The target is a PqqD family protein from Bacillota: MYKLNEEKMFYDIADGQAIVINFVTGMYYGASALGSMVLDALMQGKAPKQIVDLIKNNEGCVVDIDQRVERFIAALTEKEIFISDDQPYSQESMGDFVVVDGDYSLELNEFAEVQDLLLADPVHDVEADMGWPRLKEED

The starting antibody Fv, numbered sequentially along each chain, is: VH: EVQLVESGGGLVQPGGSLRLSCAASGYTFTSSILHWVRQAPGKGLEWIGGIFPGIGTTIFSPKFKGRFTISADTSKNTAYLQMNSLRAEDTAVYYCARIPGPNNPGYWGQGTLVTVSS VL: DIQMTQSPSSLSASVGDRVTITCRASSSLSSIQVHWYQQKPGKAPKLLIYSDSNLQSGVPSRFSGSRSGTDFTLTISSLQPEDFATYYCQQGDVLLTFGQGTKVEIK

The predicted pose of the binder on its target:
């Protein structure tokens, strides 16, 4: 199964989206709302086929979703974010992925600043002023 | 027994600078992130930033980037919060903290008070 | 603003009451884990519950934590006089987010 490269990477959730932090370089990685769900499923040890099947349960799913998931995982391994080992994938069930606004994008994006990551792909279920803990009057 | 002890707080004029220290003991200092959190009088907890002490990488809340810096000296097991261009709204108790992990209990220091006033 | 919505902001209860405090996450991602802290006036926050439901060593068993979907709950099964305090939820390990706090007052 795929595992997080814990020697270089930390996985976190901020503002409702999955974030990977390379604590050696200081770079942040994020994706779309669907990409956050895929990242989280990989953190739970799910197989790429299980992930594809969950996305396909959406009516009108794009025909190339298998290829998009494959390319997304390839990008993760190229950046050394995830590494594969010989452990079996998790067999636990997951709920279906809900694709918001028909957005099937699965591109991995790299940012030098966490603020740039949060502005690029905000979570659909949050208000526009949601985000990092801060005093409201300061914005 | 994990201990985090903050020091360096006090009274400072607006526009001034102050360096806080967090002395760590009872665990491997480089094994986890050390965080700075503040609390203004009567207010909630506000995250400032953190440091990976072994490699020196820092992470900041966007609010504090540029005015505050975080550093660590692994030979002294001590983290620092350098605060510049201080304002009255920076008056708070400043804590250093370690967040719970799979095999690590969390711990908070006692805090050190910073008062920014003319 | 904040990612965690904590409620209520305050409550009054009697000794012996069951008290429930809730934090709601902005998404249902499985890896979200919430920690609960107690803070008494003039003191540092004290960890009660870590990773949703694990009781910190030395914390009385009347404290418990649970998760249902996006809702994370701290429960005090029988409120004691020493439980008068403010309670915070917190999420994140690198990028920390705190709830606004819940002040528990004894009637």
């Amino acid at each position: 199964m795929y595992k997080l490269n814990e020697e270089k990477m930390f996985y976190d959730i901020a503002d409702g989206q999955a974030i990977v932090i390379n604590f050696v370089t200081g770079m942040y990685y994020g994706a779309s709302a669907l990409g956050s769900m895929v990242l989280d499923a990989l953190m739970q040890g799910k197989a790429p086929k299980q992930i594809v099947d969950l996305i396909k349960n959406n009516e009108g799913c794009v025909v190339d979703i298998d290829q998009r998931v494959e390319r997304f995982i390839a990008a993760l391994t190229e950046k050394e974010i995830f590494i594969s080992d010989d452990q079996p994938y998790s067999q636990e069930s997951m709920g279906d992925f809900v694709v918001v606004d028909g957005d099937y994008s699965l591109e991995l994006n790299e940012f030098a600043e966490v603020q740039d990551l949060l502005l690029a792909d905000p979570v659909h279920d949050v208000e526009a002023d949601m985000g990092w803990p801060r005093l409201k009057e300061e914005d | 027994e994990v201990q985090l002890v903050e020091s360096g707080g006090g009274l400072v004029q607006p526009g001034g600078s102050l360096r806080l220290s967090c002395a760590a003991s009872g665990y491997t200092f480089t094994s986890s992130i050390l965080h700075w959190v503040r609390q203004a009088p009567g207010k909630g907890l506000e995250w400032i930033g953190g440091i990976f002490p072994g490699i020196g990488t820092t992470i900041f809340s966007p609010k504090f980037k540029g005015r505050f810096t975080i550093s660590a000296d692994t030979s002294k097991n001590t983290a620092y919060l350098q605060m510049n261009s201080l304002r009255a709204e920076d008056t708070a108790v400043y804590y250093c903290a370690r967040i719970p992990g799979p095999n690590n209990p969390g711990y908070w220091g006692q805090g050190t008070l910073v008062t920014v006033s003319s | 603003d904040i990612q965690m919505t904590q409620s209520p902001s305050s409550l009054s209860a009697s000794v012996g009451d069951r008290v429930t405090i809730t934090c709601r996450a902005s998404s249902s991602l499985s890896s979200i884990q919430v920690h609960w802290y107690q803070q008494k006036p003039g003191k540092a926050p004290k960890l009660l519950i870590y990773s949703d439901s694990n009781l910190q060593s030395g914390v009385p068993s009347r404290f418990s934590g649970s998760r249902s979907g996006t809702d994370f709950t701290l429960t005090i099964s029988s409120l004691q006089p020493e439980d008068f305090a403010t309670y915070y939820c917190q999420q994140g390990d690198v990028l920390l987010t705190f709830g606004q706090g819940t002040k528990v007052e004894i009637k």

All structures and outcomes here are computed predictions, not laboratory measurements.

## Design 1: heavy Phe52Val/light Leu29Val

Two hydrophobic side chains shrink to valine. Heavy Phe52, in CDR-H2, rests on target Phe23, while light Leu29, in CDR-L1, nestles among target Ile13, Ser36, Met37 and Asp40.

The modelled interface deteriorates sharply, leaving no reliable pose. Valine may be too short at either site, but the pair cannot tell us which. The starting antibody remains the current lead.

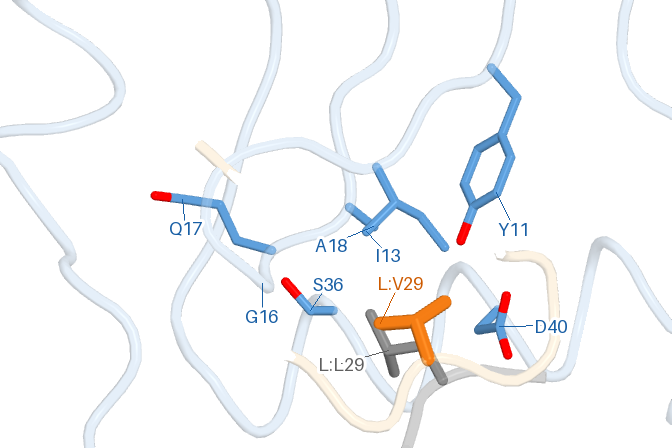
Light Leu29Val is overlaid on the earlier pose, with the old side chain gray, the new one orange, and target residues including Ile13, Ser36 and Asp40 blue. Here and below, any dashes link polar atoms that lie close in one sampled model; the discussion ignores those that don't recur across predictions.

## Design 2: light Gln91Tyr/Leu96Val

Both mutations fall in CDR-L3. Light Gln91 hydrogen-bonds to the backbone of target Ile13, and light Leu96 has no consistent partner on the target.

The pair is predicted to be harmful and is dropped. The pose shifts, light Tyr91 leans on target Ile13 without the hydrogen bond, and light Val96 stays unengaged. Packing may be a poor substitute for that bond.

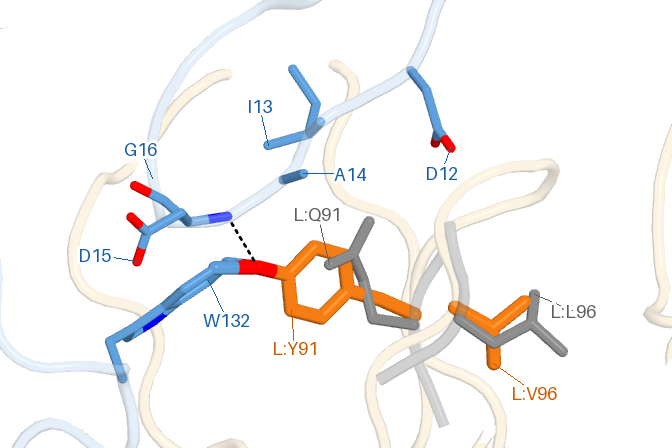
Light Gln91Tyr/Leu96Val appears with target Asp12, Ile13 and Trp132.

## Design 3: light Ser31His/Gly92Asn

Two small residues grow. Light Ser31, in CDR-L1, hydrogen-bonds to target Asp40 and Gln44 and touches target Tyr11. Light Gly92, in CDR-L3, only grazes target Asp12.

The prediction is much worse, with no dependable pose to inspect. Histidine may disrupt serine's close hydrogen bonds, or the loop may need glycine's small size and flexibility.

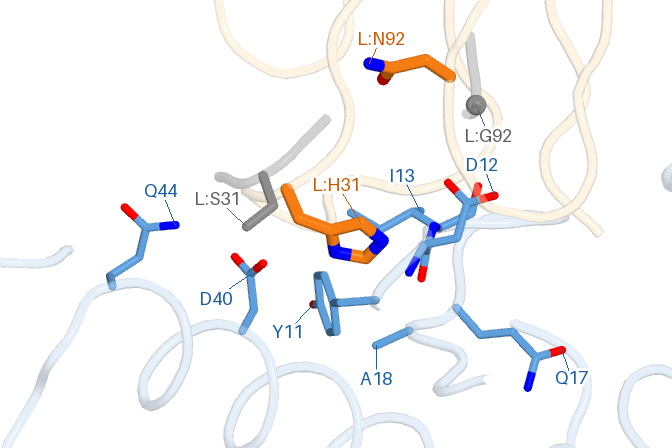
Light Ser31His/Gly92Asn is placed on the earlier pose near target Asp12, Asp40 and Gln44.

## Design 4: light Leu29Ile/Leu95Thr

Light Leu29 sits between target Ile13 and the helix carrying target Asp40. Light Leu95, in CDR-L3, covers target Ala14, Ile19, Ile21 and Val114, and its backbone hydrogen-bonds to target Asp12.

Replacing both is predicted to be very harmful, and the antibody cannot be placed with confidence. Both new side chains branch close to the backbone, which may fit poorly, and threonine brings a hydroxyl to a greasy patch.

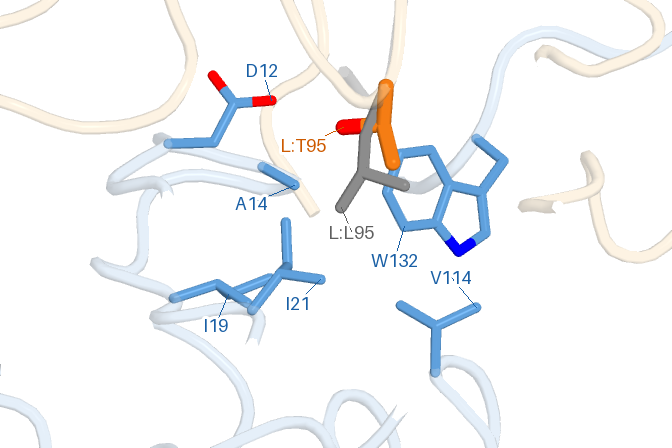
Light Leu95Thr is overlaid on the earlier pose beside target Ala14, Ile19, Ile21 and Val114.

## Design 5: light Leu96Met

Flexible methionine replaces light Leu96, which makes no lasting contact with the target.

The mutation is predicted to be harmless but brings no gain, so the current lead stays. Although the pose is different, light Met96 also finds no regular partner, which may explain the tolerance.

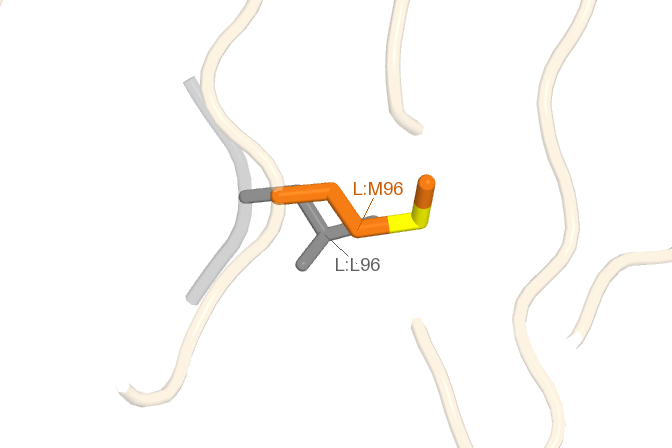
Light Leu96Met is shown with the old binder laid onto the new pose and no target residue close enough to draw.

## Design 6: light Ser27Gln/Ser31Leu

Two CDR-L1 serines get larger. Light Ser27 lies against target Gly16 and hydrogen-bonds to its backbone, while light Ser31 bonds to target Asp40 and Gln44.

The modelled interface deteriorates badly, and no convincing pose emerges. Leucine's side chain cannot hydrogen-bond, and glutamine may be too long for such a close approach. As in design 3, losing light Ser31 is a plausible but unisolated cause.

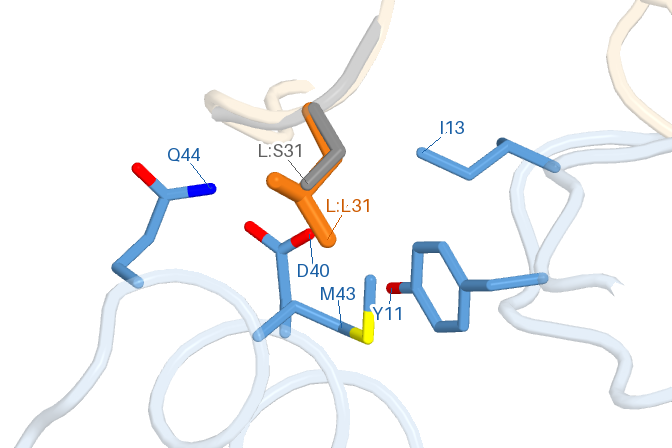
Light Ser31Leu is set on the earlier pose near target Tyr11, Asp40 and Gln44.

## Design 7: light Leu29Asn/Leu95Asn

Asparagine replaces light Leu29, which contacts target Ile13 and Met37, and light Leu95, which covers the patch around target Ala14 and Val114.

This pair is predicted to do severe harm and yields no trustworthy pose. Asparagine is roughly leucine's size, but burying its polar amide against hydrophobic surfaces is probably costly.

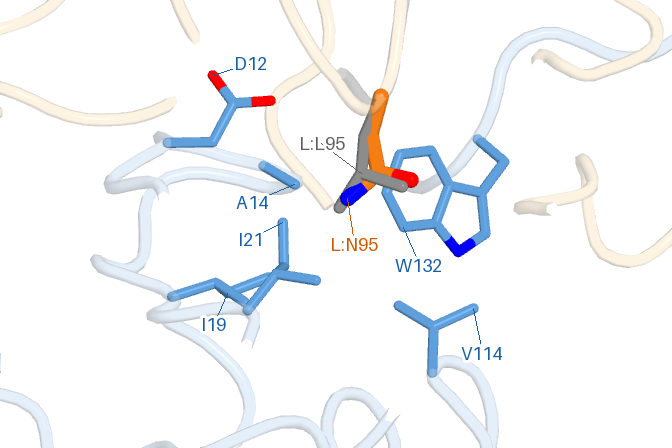
Light Leu95Asn is overlaid on the earlier pose among target Ala14, Ile19, Ile21 and Val114.

## Design 8: heavy Ile33Leu/light Ser30Met

Heavy Ile33, in CDR-H1, has no persistent target contact. Light Ser30, in CDR-L1, engages only through a backbone hydrogen bond to target Asp40.

With both replaced, the modelled interface improves greatly, and this becomes the current lead. Heavy Leu33 reaches target Phe10. Light Met30 keeps the backbone bond and lies against target Gln44 and Met94, while light Ser31 gains contact with target Ile13. Both mutations appear to add packing where the old side chains offered little.

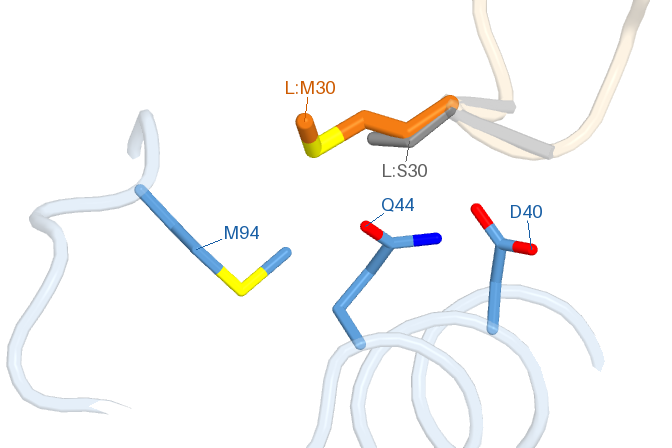
Light Ser30Met appears with target Asp40, Gln44 and Met94.

## Design 9: light Gly92Arg

A long, positively charged arginine replaces light Gly92, which just brushes target Asp12.

The modelled interface deteriorates steeply, leaving the pose uncertain. A nearby negative charge does not guarantee a salt bridge. This position may need glycine's compactness or backbone freedom, a reading that also fits design 3.

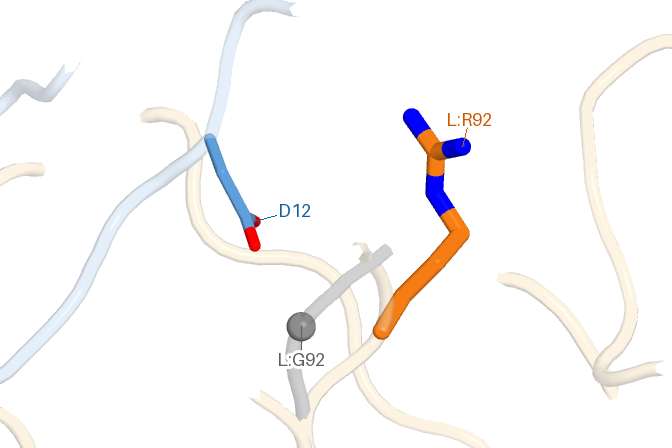
Light Gly92Arg is placed on the earlier pose beside target Asp12.

## Design 10: heavy Phe52Tyr/Ile55His

Two CDR-H2 positions gain polar groups. In the current lead, heavy Phe52 touches target Phe10 and Phe23, and heavy Ile55 touches target Phe23 and Val24.

The pair is predicted to be helpful and joins the current lead. The pose shifts, yet both positions keep the same partners, so the contacts do not explain the gain or show which mutation supplies it.

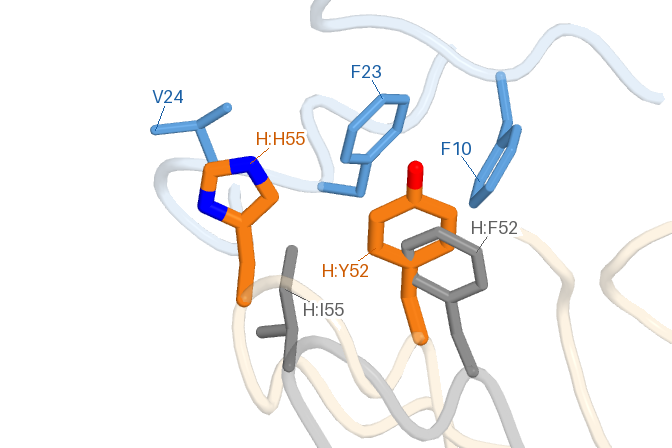
Heavy Phe52Tyr/Ile55His is shown with target Phe10, Phe23 and Val24.

## Design 11: heavy Thr57Phe/light Thr97Phe

Two threonines become phenylalanine. Heavy Thr57, in CDR-H2, rests on target Phe23 and hydrogen-bonds to its backbone. Light Thr97, in CDR-L3, makes only glancing contact with target Trp132.

The combination is predicted to be strongly harmful and is discarded. Without a credible pose the cause is unclear, though either new ring might crowd its surroundings.

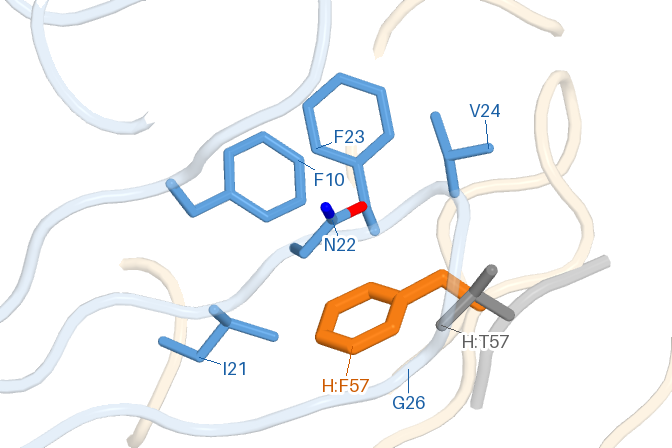
Heavy Thr57Phe is overlaid on the earlier pose near target Phe10, Ile21 and Phe23.

## Design 12: light Leu95Ile

Light Leu95, now against target Ala14, Val114 and Trp132, becomes its isomer isoleucine.

The modelled interface fares about the same, and the current lead keeps leucine. Light Ile95 retains the backbone bond to target Asp12 and trades target Trp132 for Ile19. Hydrophobicity may matter more than branching here, consistent with the polar replacements in designs 4 and 7, although those also changed light Leu29.

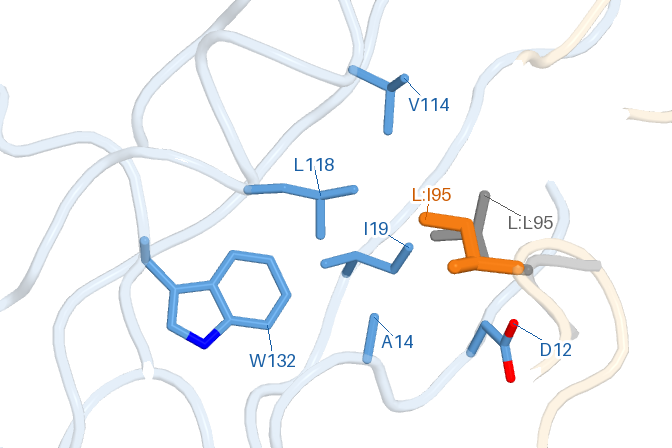
Light Leu95Ile appears among target Ala14, Ile19, Val114 and Trp132.

## Design 13: heavy Thr57Trp

Bulky tryptophan replaces heavy Thr57, which touches target Phe23 and bonds to its backbone.

The modelled interface improves, making this the current lead. The hydrogen bond disappears, but heavy Trp57 spans target Phe10, Ile21, Phe23 and Tyr28, and that broad hydrophobic contact probably outweighs the loss. This casts suspicion on light Thr97Phe in design 11, though phenylalanine need not behave like tryptophan.

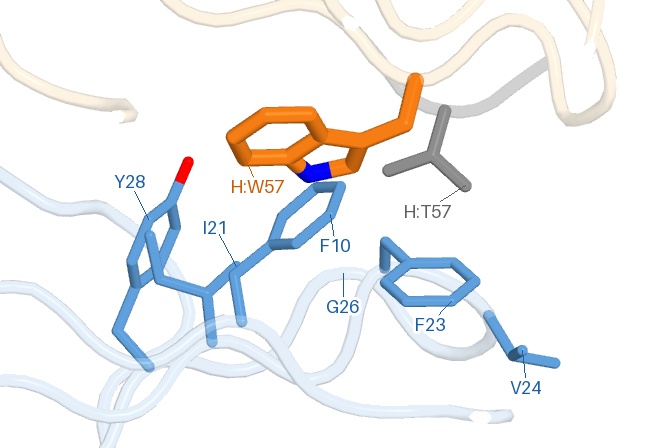
Heavy Thr57Trp is shown with target Phe10, Ile21, Phe23 and Tyr28.

## Design 14: light Met30Ser

Light Met30, which lies against target Gln44 and Met94, returns to the original serine.

The reversal is predicted to be very harmful, so methionine stays. Serine keeps the backbone bond to target Asp40 but loses both packing contacts. The pose shifts, and light Ser26 loses its bond to target Gly16. New contacts from light Leu29 to target Ala18 and light Ser31 to target Tyr11 apparently cannot compensate. Methionine's reach therefore seems important in its own right.

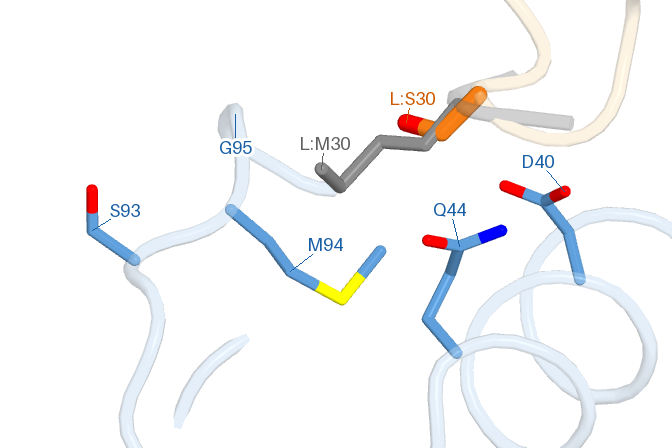
Light Met30Ser appears beside target Asp40, Gln44 and Met94.

## What this target wants

The best design overall is design 13, carrying heavy Ile33Leu/Phe52Tyr/Ile55His/Thr57Trp and light Ser30Met. Its interface is confidently predicted and far better than the starting model's.

Its sequence is: VH: EVQLVESGGGLVQPGGSLRLSCAASGYTFTSSLLHWVRQAPGKGLEWIGGIYPGHGWTIFSPKFKGRFTISADTSKNTAYLQMNSLRAEDTAVYYCARIPGPNNPGYWGQGTLVTVSS VL: DIQMTQSPSSLSASVGDRVTITCRASSSLMSIQVHWYQQKPGKAPKLLIYSDSNLQSGVPSRFSGSRSGTDFTLTISSLQPEDFATYYCQQGDVLLTFGQGTKVEIK

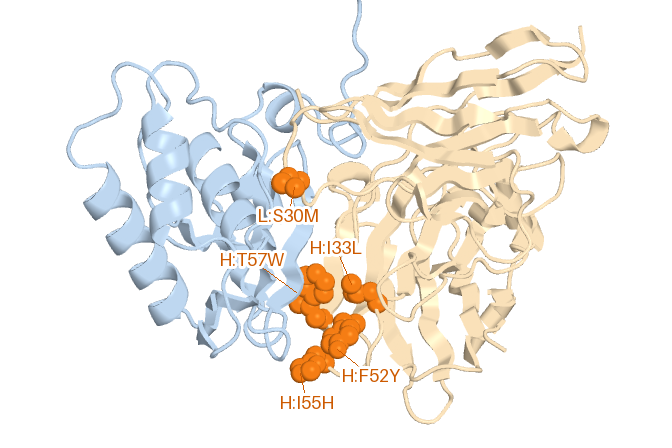
The final complex shows the target in pale blue and the binder in pale orange, with side chains that differ from the start as orange spheres.

On the heavy chain, the predictions favor broad hydrophobic and aromatic coverage of target Phe10, Ile21, Phe23 and Tyr28. Heavy Trp57 has the clearest support, while heavy Leu33, Tyr52 and His55 each arrived as half of a pair. Heavy Lys65 adds a salt bridge to target Glu113, though its importance is untested.

On the light chain, they favor long methionine at position 30, leucine at 29, and leucine or isoleucine at 95. Hydrogen bonds surround this packing: light Ser26 and Ser27 to target Gly16, light Ser31 to target Asp40 and Gln44, light Gln91 to target Ile13, and the CDR-L3 backbone to target Asp12.

The predictions argue most directly against serine at light position 30 and arginine in place of light Gly92. Less directly, paired mutations warn against enlarging light Ser27, Ser31 or Thr97, replacing light Leu29 or Gln91, making light Leu95 polar, or shrinking heavy position 52. The favored binder keeps the light chain's close hydrogen bonds and extends its packing onto nearby hydrophobic surface.